The target is a YCII-related domain-containing protein from Chitinibacteraceae, and the sequence used may be just one domain of it. The site lies on a helix near the N-terminus, the loop leading into it, and the end of a later helix.

Target sequence: MRYIVRFHDRPDTAALRHEVLAAHLAWLEQHRDQVLVAGSLWPEAAERAEGGLWIVEADSEAAIRDWMQTDPFWTCGLRASVEIFRWRKAFPERNVAV

The starting antibody Fv: VH: EVQLQESGPSLVKPSQTLSLTCSVTGDSITLGSISWIRKFPGNKLEYMGYILKEGEKDYHPSLKSRISITRDTSKNQHYLQLSSVTTEDTATYYCANLRTGYWGEGTLVTVSA VL: DIVLTQSPATLSVTPGDSVSLSCRASQSVFITLHWYQQKSHESPRLLIKYATELHSGIPSRFSGSGSGTDFTLSINSVETEDFGMYFCQQRFTDPPTFGGGTKLEIK

Folding the sequences together gives this model.
Amino acid sequence: MRYIVRFHDRPDTAALRHEVLAAHLAWLEQHRDQVLVAGSLWPEAAERAEGGLWIVEADSEAAIRDWMQTDPFWTCGLRASVEIFRWRKAFPERNVAV
Amino acid sequence: EVQLQESGPSLVKPSQTLSLTCSVTGDSITLGSISWIRKFPGNKLEYMGYILKEGEKDYHPSLKSRISITRDTSKNQHYLQLSSVTTEDTATYYCANLRTGYWGEGTLVTVSA
Amino acid sequence: DIVLTQSPATLSVTPGDSVSLSCRASQSVFITLHWYQQKSHESPRLLIKYATELHSGIPSRFSGSGSGTDFTLSINSVETEDFGMYFCQQRFTDPPTFGGGTKLEIK
Repeated sequence: MRYIVRFHDRPDTAALRHEVLAAHLAWLEQHRDQVLVAGSLWPEAAERAEGGLWIVEADSEAAIRDWMQTDPFWTCGLRASVEIFRWRKAFPERNVAV
Repeated sequence: EVQLQESGPSLVKPSQTLSLTCSVTGDSITLGSISWIRKFPGNKLEYMGYILKEGEKDYHPSLKSRISITRDTSKNQHYLQLSSVTTEDTATYYCANLRTGYWGEGTLVTVSA
Repeated sequence: DIVLTQSPATLSVTPGDSVSLSCRASQSVFITLHWYQQKSHESPRLLIKYATELHSGIPSRFSGSGSGTDFTLSINSVETEDFGMYFCQQRFTDPPTFGGGTKLEIK
């Protein structure tokens, strides 16, 4: 099942994010079979990321919430909140490199 | 096996620009960023700012108008400039990678007429 | 800015004593609180990261505890090499800040 995971970050966390980023990227690599696409969200005029977006393969929302709790961005307290949605392609046969 | 070393003048006159160099030796590939920290008389530590390997930087808000942190990747050197200094800028200045815990030895800079 | 208040300012002990040093934050820093040691004429040395994680190469007599606003560094059976200054630091919310320090000295 495909899911979108949308993170909202706490304000004033540039130093924290910078410190933890390498560990977060290593964690994402270890979870590449679940977290298929990951990226940071930048409001149009922003000088820093204000959240993250994942496209995930998982059995349930509960499974995502369980294993995501070991993500360094979560454990260090960077993320203020998370929203999880089931996600379906409008055009199932399209494959796009992202 | 990573070493950081601060260098620069130990005495600077008021209103001048303080300029320091942090030289990195050893396995510098493991350092993601260099932060600058200073220790005032009386043991107060203040975070000043950082620069990433990629060139991204951020400064403490109280210093933002006077501080510049830069680097020369070909020399493995990082630079601190603090303009318009006063006697209140007298401190021991450190460069460090706070994530890995590597700190330079520190250099005392005295601002005096 | 988040203010970190360390107490006591000075702690006088005999080698072999066990001690606890306090760091209190003006607002929650979660677990993102670090401890440094600085001996005379030396640079700061990272002891504990993320409130409880012992840094590589640090003796196991050092330990950290706490979360939120109240944090403790403990030294079980102080050795003569442990005398010096101890600082807490937060990097949870910008700007990073340090505590005022606790001096651990021989009685």

Residues are numbered sequentially along each chain, and every binder residue is marked heavy or light. All structures and outcomes here were computed, not measured, with changes in binding reflecting how a model judged each variant's predicted interface.

At the start, heavy Ser33, Tyr50 and Leu52 gathered around the target's His18. Target Glu19 formed a salt bridge with light Arg91, hydrogen-bonded to light Tyr50 and lay against heavy Arg99. Light Phe92, Thr93, Asp94 and Pro96, in CDR-L3, followed the target from Arg10 to Ala15, while light Phe30 and Thr32 met target Cys76.

## Design 1

With light R91I + D94V, the antibody was a far poorer predicted binder than the start. Light Arg91 had paired with the charge of target Glu19, and light Asp94 had hydrogen-bonded to the target backbone at Asp12, Ala14 and Ala15. Aliphatic side chains can supply neither a charge nor a hydrogen bond, which may be why the model found no reliable pose.

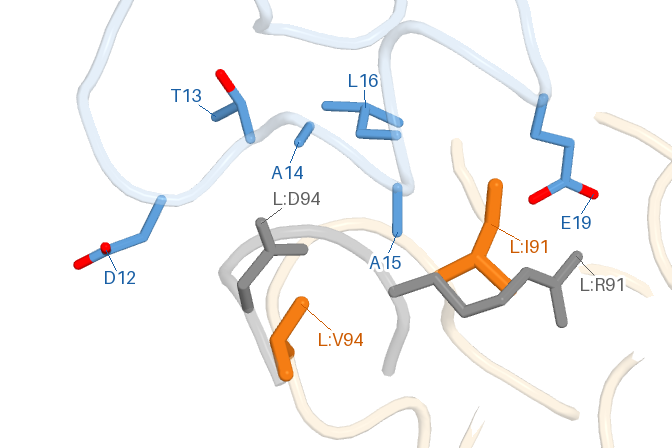
Light R91I + D94V near target Asp12, Ala14, Ala15 and Glu19, with old side chains in gray, new ones in orange and target residues in blue. These views use one predicted model apiece and draw its polar contacts as dashes; only those that persist from model to model count as bonds in the text.

## Design 2

Light T32V + F92Y outperformed the start in silico and became the running best. Light Thr32 had hydrogen-bonded to the backbone of target Cys76, whereas the similarly shaped but nonpolar valine rested against target Leu16. Light Tyr92 kept the phenylalanine's backbone hydrogen bond to target Arg10 and its packing with Arg10 and Gly77, and added a further hydrogen bond to Arg10. Either change could have supplied the gain.

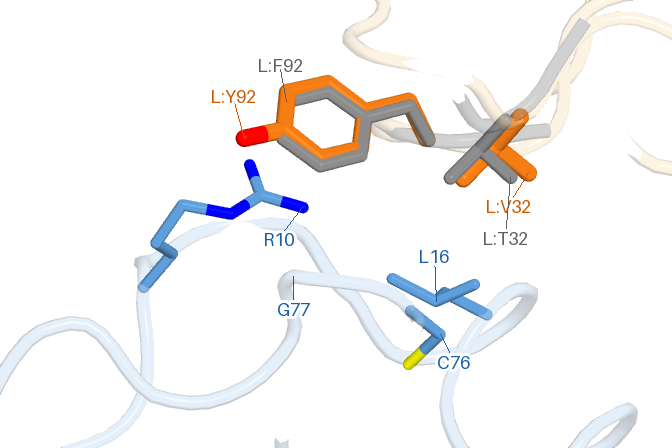
Light T32V + F92Y with target Arg10, Leu16, Cys76 and Gly77.

## Design 3

Heavy E56L + R99K + light Y92F left predicted binding about level, and the running best stood. Heavy Leu56 only grazed the target, as the glutamate had. Heavy Lys99 replaced the arginine's packing on target Glu19 with a hydrogen bond to that residue's backbone. Light Phe92 lost the tyrosine's extra bond to target Arg10 but reached Leu16, so small gains and losses may have cancelled.

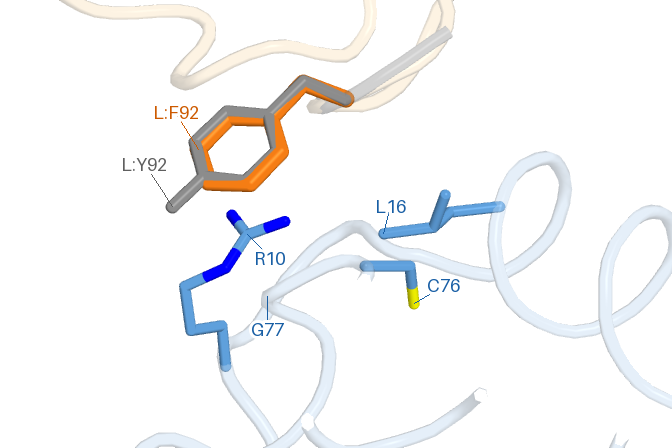
Light Y92F beside target Arg10, Leu16 and Gly77.

## Design 4

The swaps heavy Y50L + light Y92T were disfavored by the calculation. Heavy Leu50 had no lasting contact where the tyrosine had leaned on target His18. Light Thr92 retained only the backbone hydrogen bond to target Arg10, giving up the packing on Arg10 and Gly77. Both swaps removed a broad aromatic face, and new packing by nearby light-chain residues apparently did not compensate.

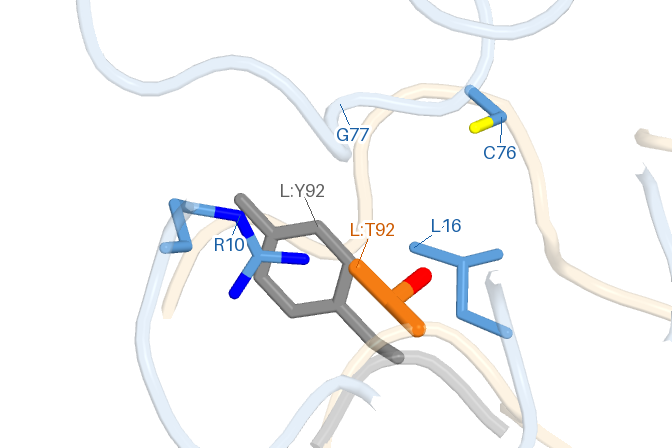
Light Y92T among target Arg10, Leu16, Cys76 and Gly77.

## Design 5

Light F30M + Y92E + D94V was expected to be a much weaker binder than the running best, and it could not be placed with confidence. The rings of light Phe30 and Tyr92 had covered target Cys76, Gly77 and Arg10, and flexible side chains probably fit that surface less well. Valine also removed light Asp94's carboxylate, as in Design 1, so several losses were mixed together.

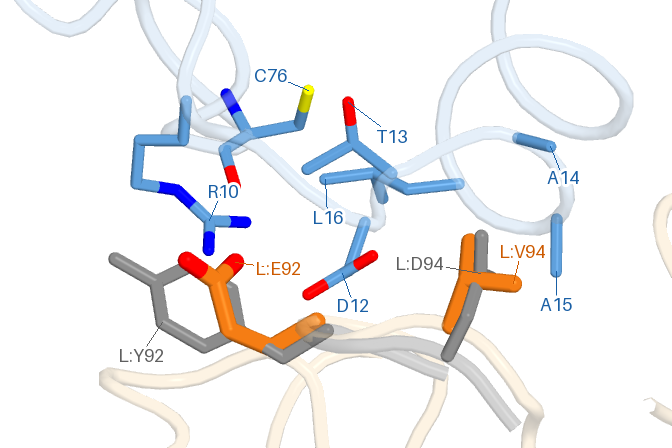
Light Y92E + D94V, laid onto the earlier design's pose, near target Arg10, Asp12, Ala14 and Ala15.

## Design 6

Heavy S35Q + L52R + E56L + light R91Q greatly underperformed in silico. No dependable pose emerged, leaving only the old contacts to reason from. Heavy Ser35 and Glu56 had had little or no contact, but heavy Leu52 had packed against target His18 and light Arg91 had paired with target Glu19. A charge at the first of these contacts and a neutral amide at the second were the likeliest liabilities.

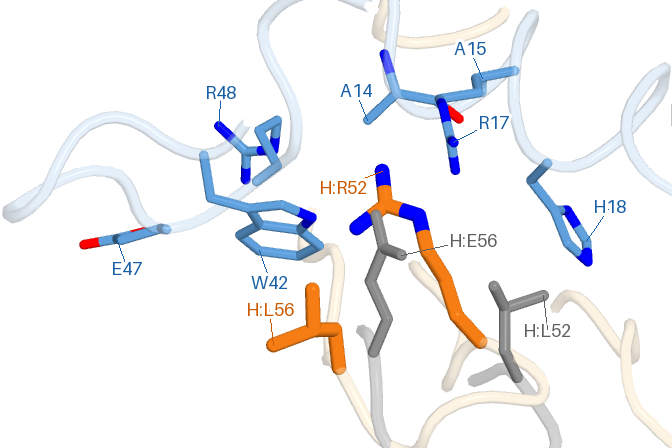
Heavy L52R + E56L, overlaid on the earlier design's pose, with target His18, Trp42, Glu47 and Arg48.

## Design 7

Heavy K53P + E56L + R99K + light P96L gave a better predicted binder, which took over as the running best. Heavy Pro53 settled against target His18, where the lysine had made no steady contact, and heavy Leu56 now lay along target Glu47 and Arg48. Heavy Lys99 only brushed the helix, and light Leu96 preserved the proline's contact with target Ala15.

Heavy Tyr50 moved from target His18 to Ala15, packing there and bonding to its backbone, while light His34 gained a hydrogen bond to target Glu19. Since heavy E56L and R99K had brought no net gain in Design 3, heavy Pro53 or light Leu96 may have helped seat the antibody differently.

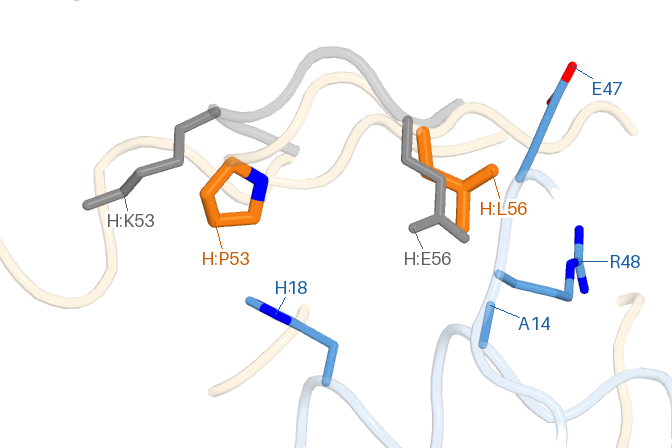
Heavy K53P + E56L with target His18, Glu47 and Arg48, the old binder laid onto the new pose.

## Design 8

The calculation strongly disfavored heavy Y50M + light Y92D and gave no trustworthy pose. Heavy Tyr50 had engaged target Ala15, and light Tyr92 had spanned target Arg10 and Gly77. An aspartate might seem a natural partner for that arginine, but it offers little packing surface. As in Design 4, losing these rings together appeared costly.

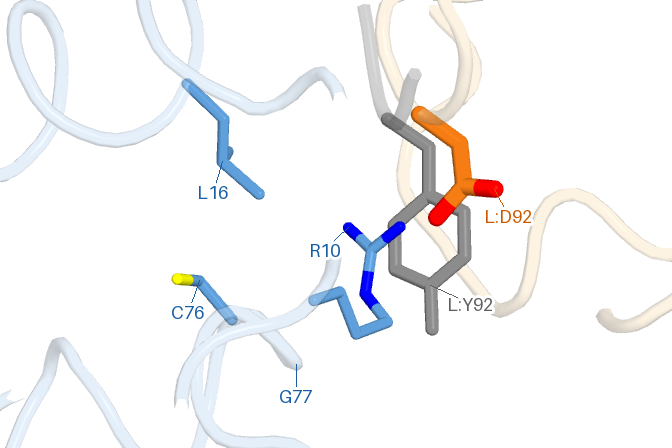
Light Y92D, placed on the earlier design's pose, near target Arg10, Leu16 and Gly77.

## Design 9

Heavy L52K + light Y50D produced a far poorer predicted binder, with no convincing placement on the target. Lysine put a charge where heavy Leu52 had packed against target His18. Aspartate replaced light Tyr50, a hydrogen-bond donor to target Glu19, with a group likely to repel it.

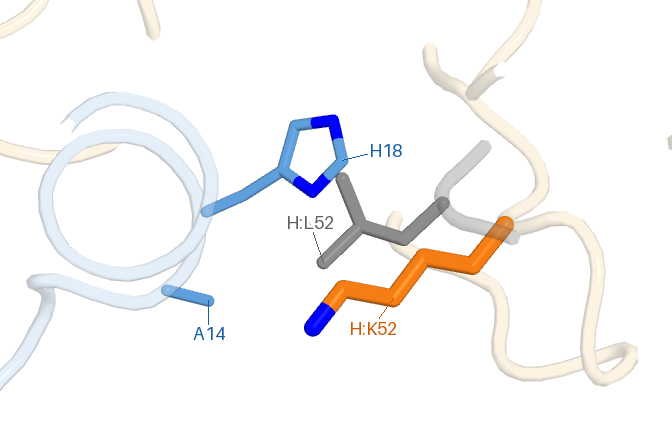
Heavy L52K next to target Ala14 and His18.

## Design 10

For light D94N + L96A, expected binding was roughly unchanged, and Design 7 remained the running best. Light Asn94 still hydrogen-bonded to the backbone of target Asp12, though the aspartate's bond to Ala14 was gone. Light Ala96 no longer reached target Ala15, and heavy Ser33 let go of target His18. New packing on target Ala14, Val20 and Cys76 may have offset these losses. Unlike valine, asparagine kept light position 94 able to bond through its side chain.

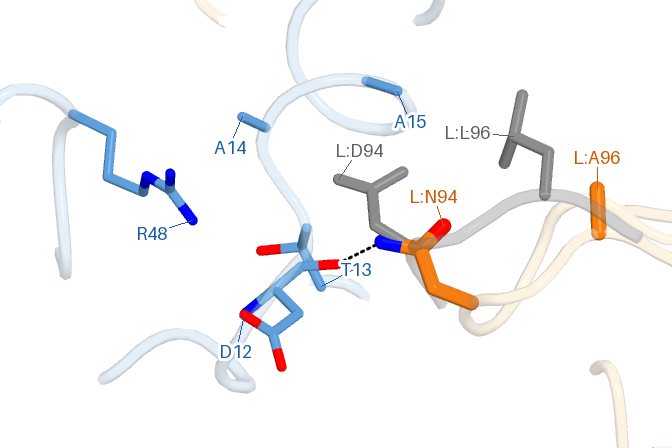
Light D94N + L96A along target Asp12, Thr13, Ala14 and Ala15.

## Design 11

With heavy L56H + light L96W, the design was expected to bind much more weakly, and its pose was uncertain. Heavy Leu56 had packed along target Glu47 and Arg48, and light Leu96 against target Ala15. Tryptophan may have been too bulky so near the helix, although the more polar histidine could share the blame.

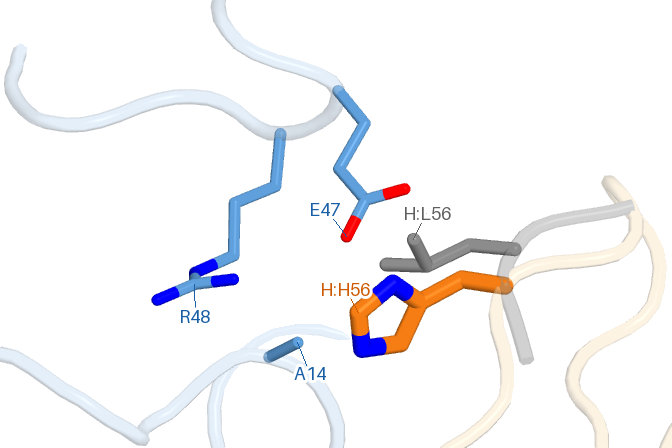
Heavy L56H near target Ala14, Glu47 and Arg48.

## Design 12

Light I31N + Y50H + T93K + L96W underperformed the running best by a wide margin in silico. Light Asn31 stayed at the fringe, near target Thr75. Light His50 lost the tyrosine's hydrogen bond to target Glu19, and light Lys93 lost the threonine's bond to target Arg10, whose charge it shares. Light Trp96 still touched target Ala15, but light Asp94 no longer paired backbone to backbone with target Asp12. The loss of these polar contacts plausibly drove the decline.

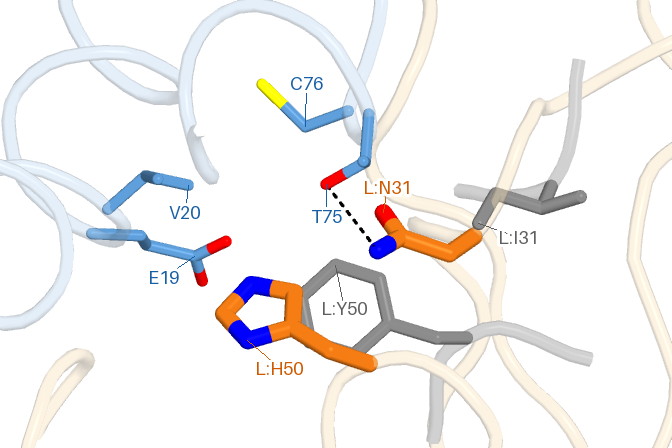
Light I31N + Y50H with target Glu19, Val20, Thr75 and Cys76.

## Design 13

Heavy Y50G + L52P + light Y50I was heavily disfavored by the calculation. Heavy Pro52 still met target His18, but glycine left nothing to continue heavy Tyr50's hold on target Ala15. Light Ile50 could not hydrogen-bond to target Glu19, and light His34 lost its bond to that residue too. Light Val32 also left target Leu16, suggesting a looser grip along the helix.

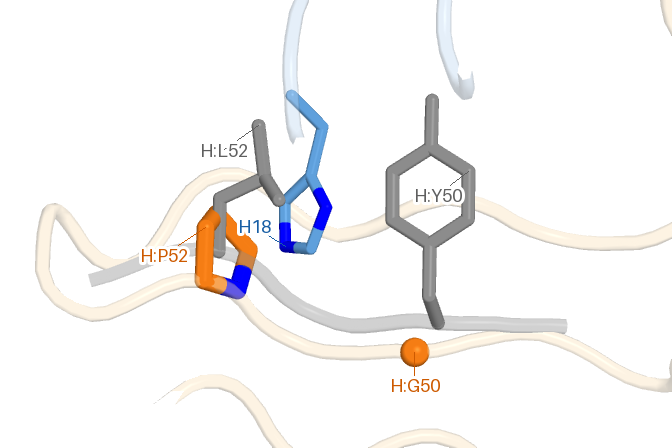
Heavy Y50G + L52P around target His18, with the old binder laid onto the new pose.

## Design 14

Light P95N + L96Q outperformed Design 7 in silico and became the running best. Light position 95 had no steady target contact before or after, and light Gln96 only skimmed target Ala15, so direct contacts did not explain the gain. Removing the proline may have let CDR-L3 relax. Elsewhere, heavy Leu52 added target Ala14, and heavy Lys99 packed on target Glu19 and bonded to its backbone. Heavy Ser33 and light His34 lost their bonds to the helix.

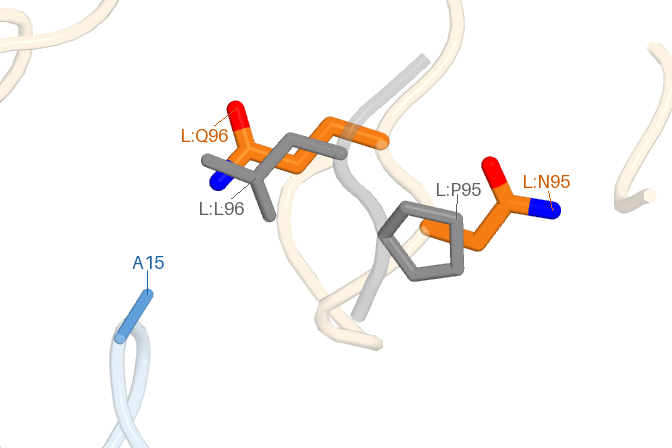
Light P95N + L96Q near target Ala15.

## Design 15

Heavy G32N + light T52S + Y92F was neither favored nor disfavored by the calculation and was not carried forward. Heavy Asn32 and light Ser52 made no steady contact, and the residues they replaced had made little or none. Light Phe92 gave up hydrogen bonding to target Arg10 but kept the ring's packing and added Leu16. As in Design 3, the hydroxyl looked dispensable.

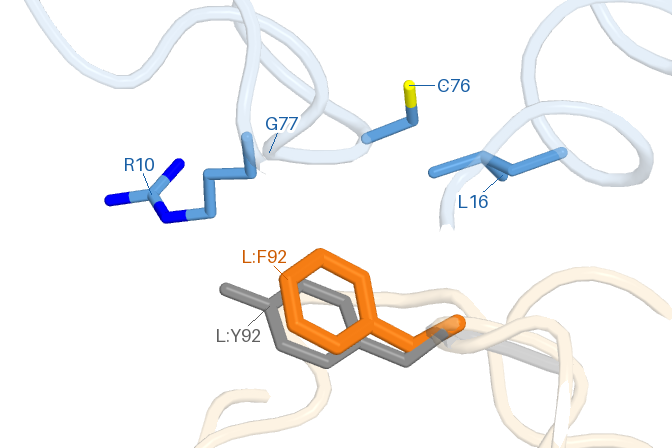
Light Y92F with target Arg10, Leu16, Cys76 and Gly77.

## Design 16

Light V32I + Y92H made a poorer predicted binder than the running best. Light Ile32 touched target Leu16 and Cys76, as the valine by then did. Light His92 reached target Leu16 and bonded to the backbone of Gly77, but lost all contact with Arg10. That made the smaller, more polar ring the likelier cause, though the isoleucine's extra bulk could not be excluded.

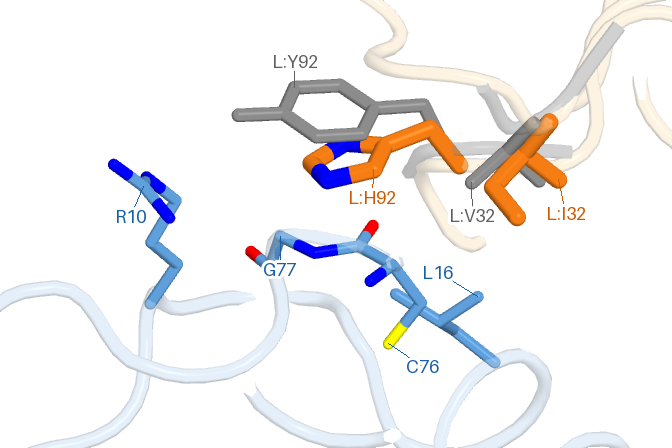
Light V32I + Y92H beside target Arg10, Leu16, Cys76 and Gly77.

## Design 17

Heavy I34W + Y50F + light Y92F was expected to be a stronger binder and replaced the running best. Heavy Phe50 kept the tyrosine's packing on target Ala15, and light Phe92 again traded hydrogen bonds to target Arg10 for contact with Leu16. Heavy Asp58 gained a salt bridge to target Arg48, heavy Leu56 packed on Glu47, and light Phe30 reached Arg10. Heavy Trp34, like the isoleucine, had no steady target contact, so any effect was probably indirect. Light Y92F had appeared in two level designs, which pointed toward the heavy swaps without separating them.

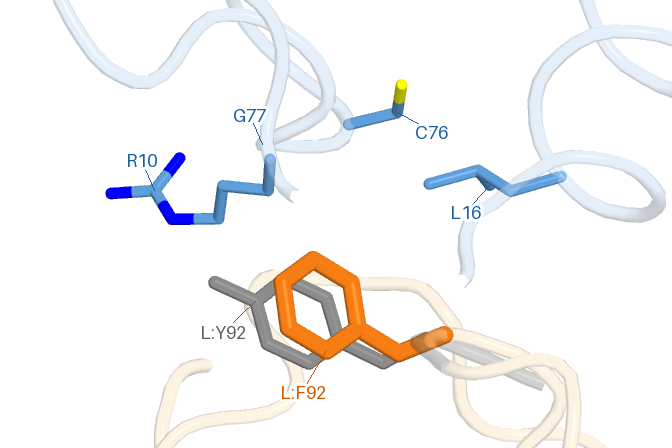
Light Y92F against target Arg10, Leu16 and Gly77.

## The overall best

Design 17 was the best overall, a far better predicted binder than the start, with a confidently modelled interface. It carried heavy I34W + Y50F + K53P + E56L + R99K and light T32V + P95N + P96Q, with light position 92 back at phenylalanine.

Final sequence: VH: EVQLQESGPSLVKPSQTLSLTCSVTGDSITLGSWSWIRKFPGNKLEYMGFILPEGLKDYHPSLKSRISITRDTSKNQHYLQLSSVTTEDTATYYCANLKTGYWGEGTLVTVSA VL: DIVLTQSPATLSVTPGDSVSLSCRASQSVFIVLHWYQQKSHESPRLLIKYATELHSGIPSRFSGSGSGTDFTLSINSVETEDFGMYFCQQRFTDNQTFGGGTKLEIK

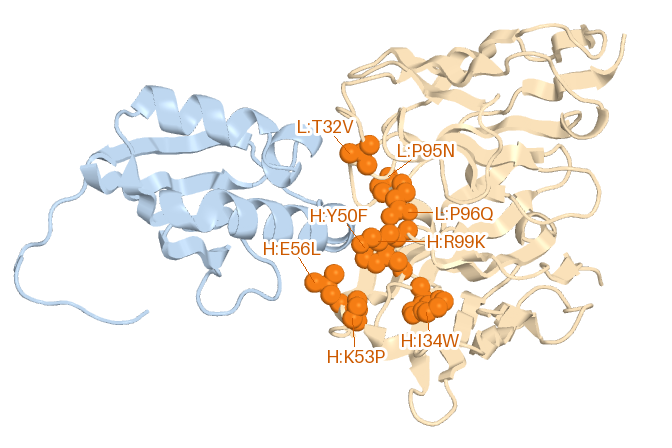
The whole final complex, with the target in pale blue, the binder in pale orange and side chains that differ from the start as orange spheres.

## What the target wants

No swap was tested alone, so these preferences are inferred from combinations. The predictions favored surrounding target Glu19 with positive charge and hydrogen-bond donors: light Arg91 for the salt bridge, light Tyr50 for the hydrogen bond, and heavy Lys99 at the backbone. Every design that replaced light Arg91 or Tyr50 was a far poorer predicted binder.

At the helix's start, they favored a small polar side chain at light 94. Aspartate bonded to the target backbone and, in the final model, paired with target Arg48 despite lying close to the like charge of Asp12. Asparagine was tolerated, while valine appeared only in strongly disfavored designs.

The remaining contacts were largely nonpolar. The calculation favored phenylalanine or tyrosine at light 92, over target Arg10 and Gly77, and at heavy 50, against target Ala15. Light Phe30 and Val32 covered target Cys76 and its surroundings, and heavy Leu52 and Pro53 covered His18. Heavy Leu56 and Asp58 extended the interface to target Glu47 and Arg48.

The predictions argued against acidic, small or more polar replacements for the light 92 ring, nonaromatic residues at heavy 50, positive charge or proline at heavy 52, and tryptophan at light 96, where several smaller side chains were accepted.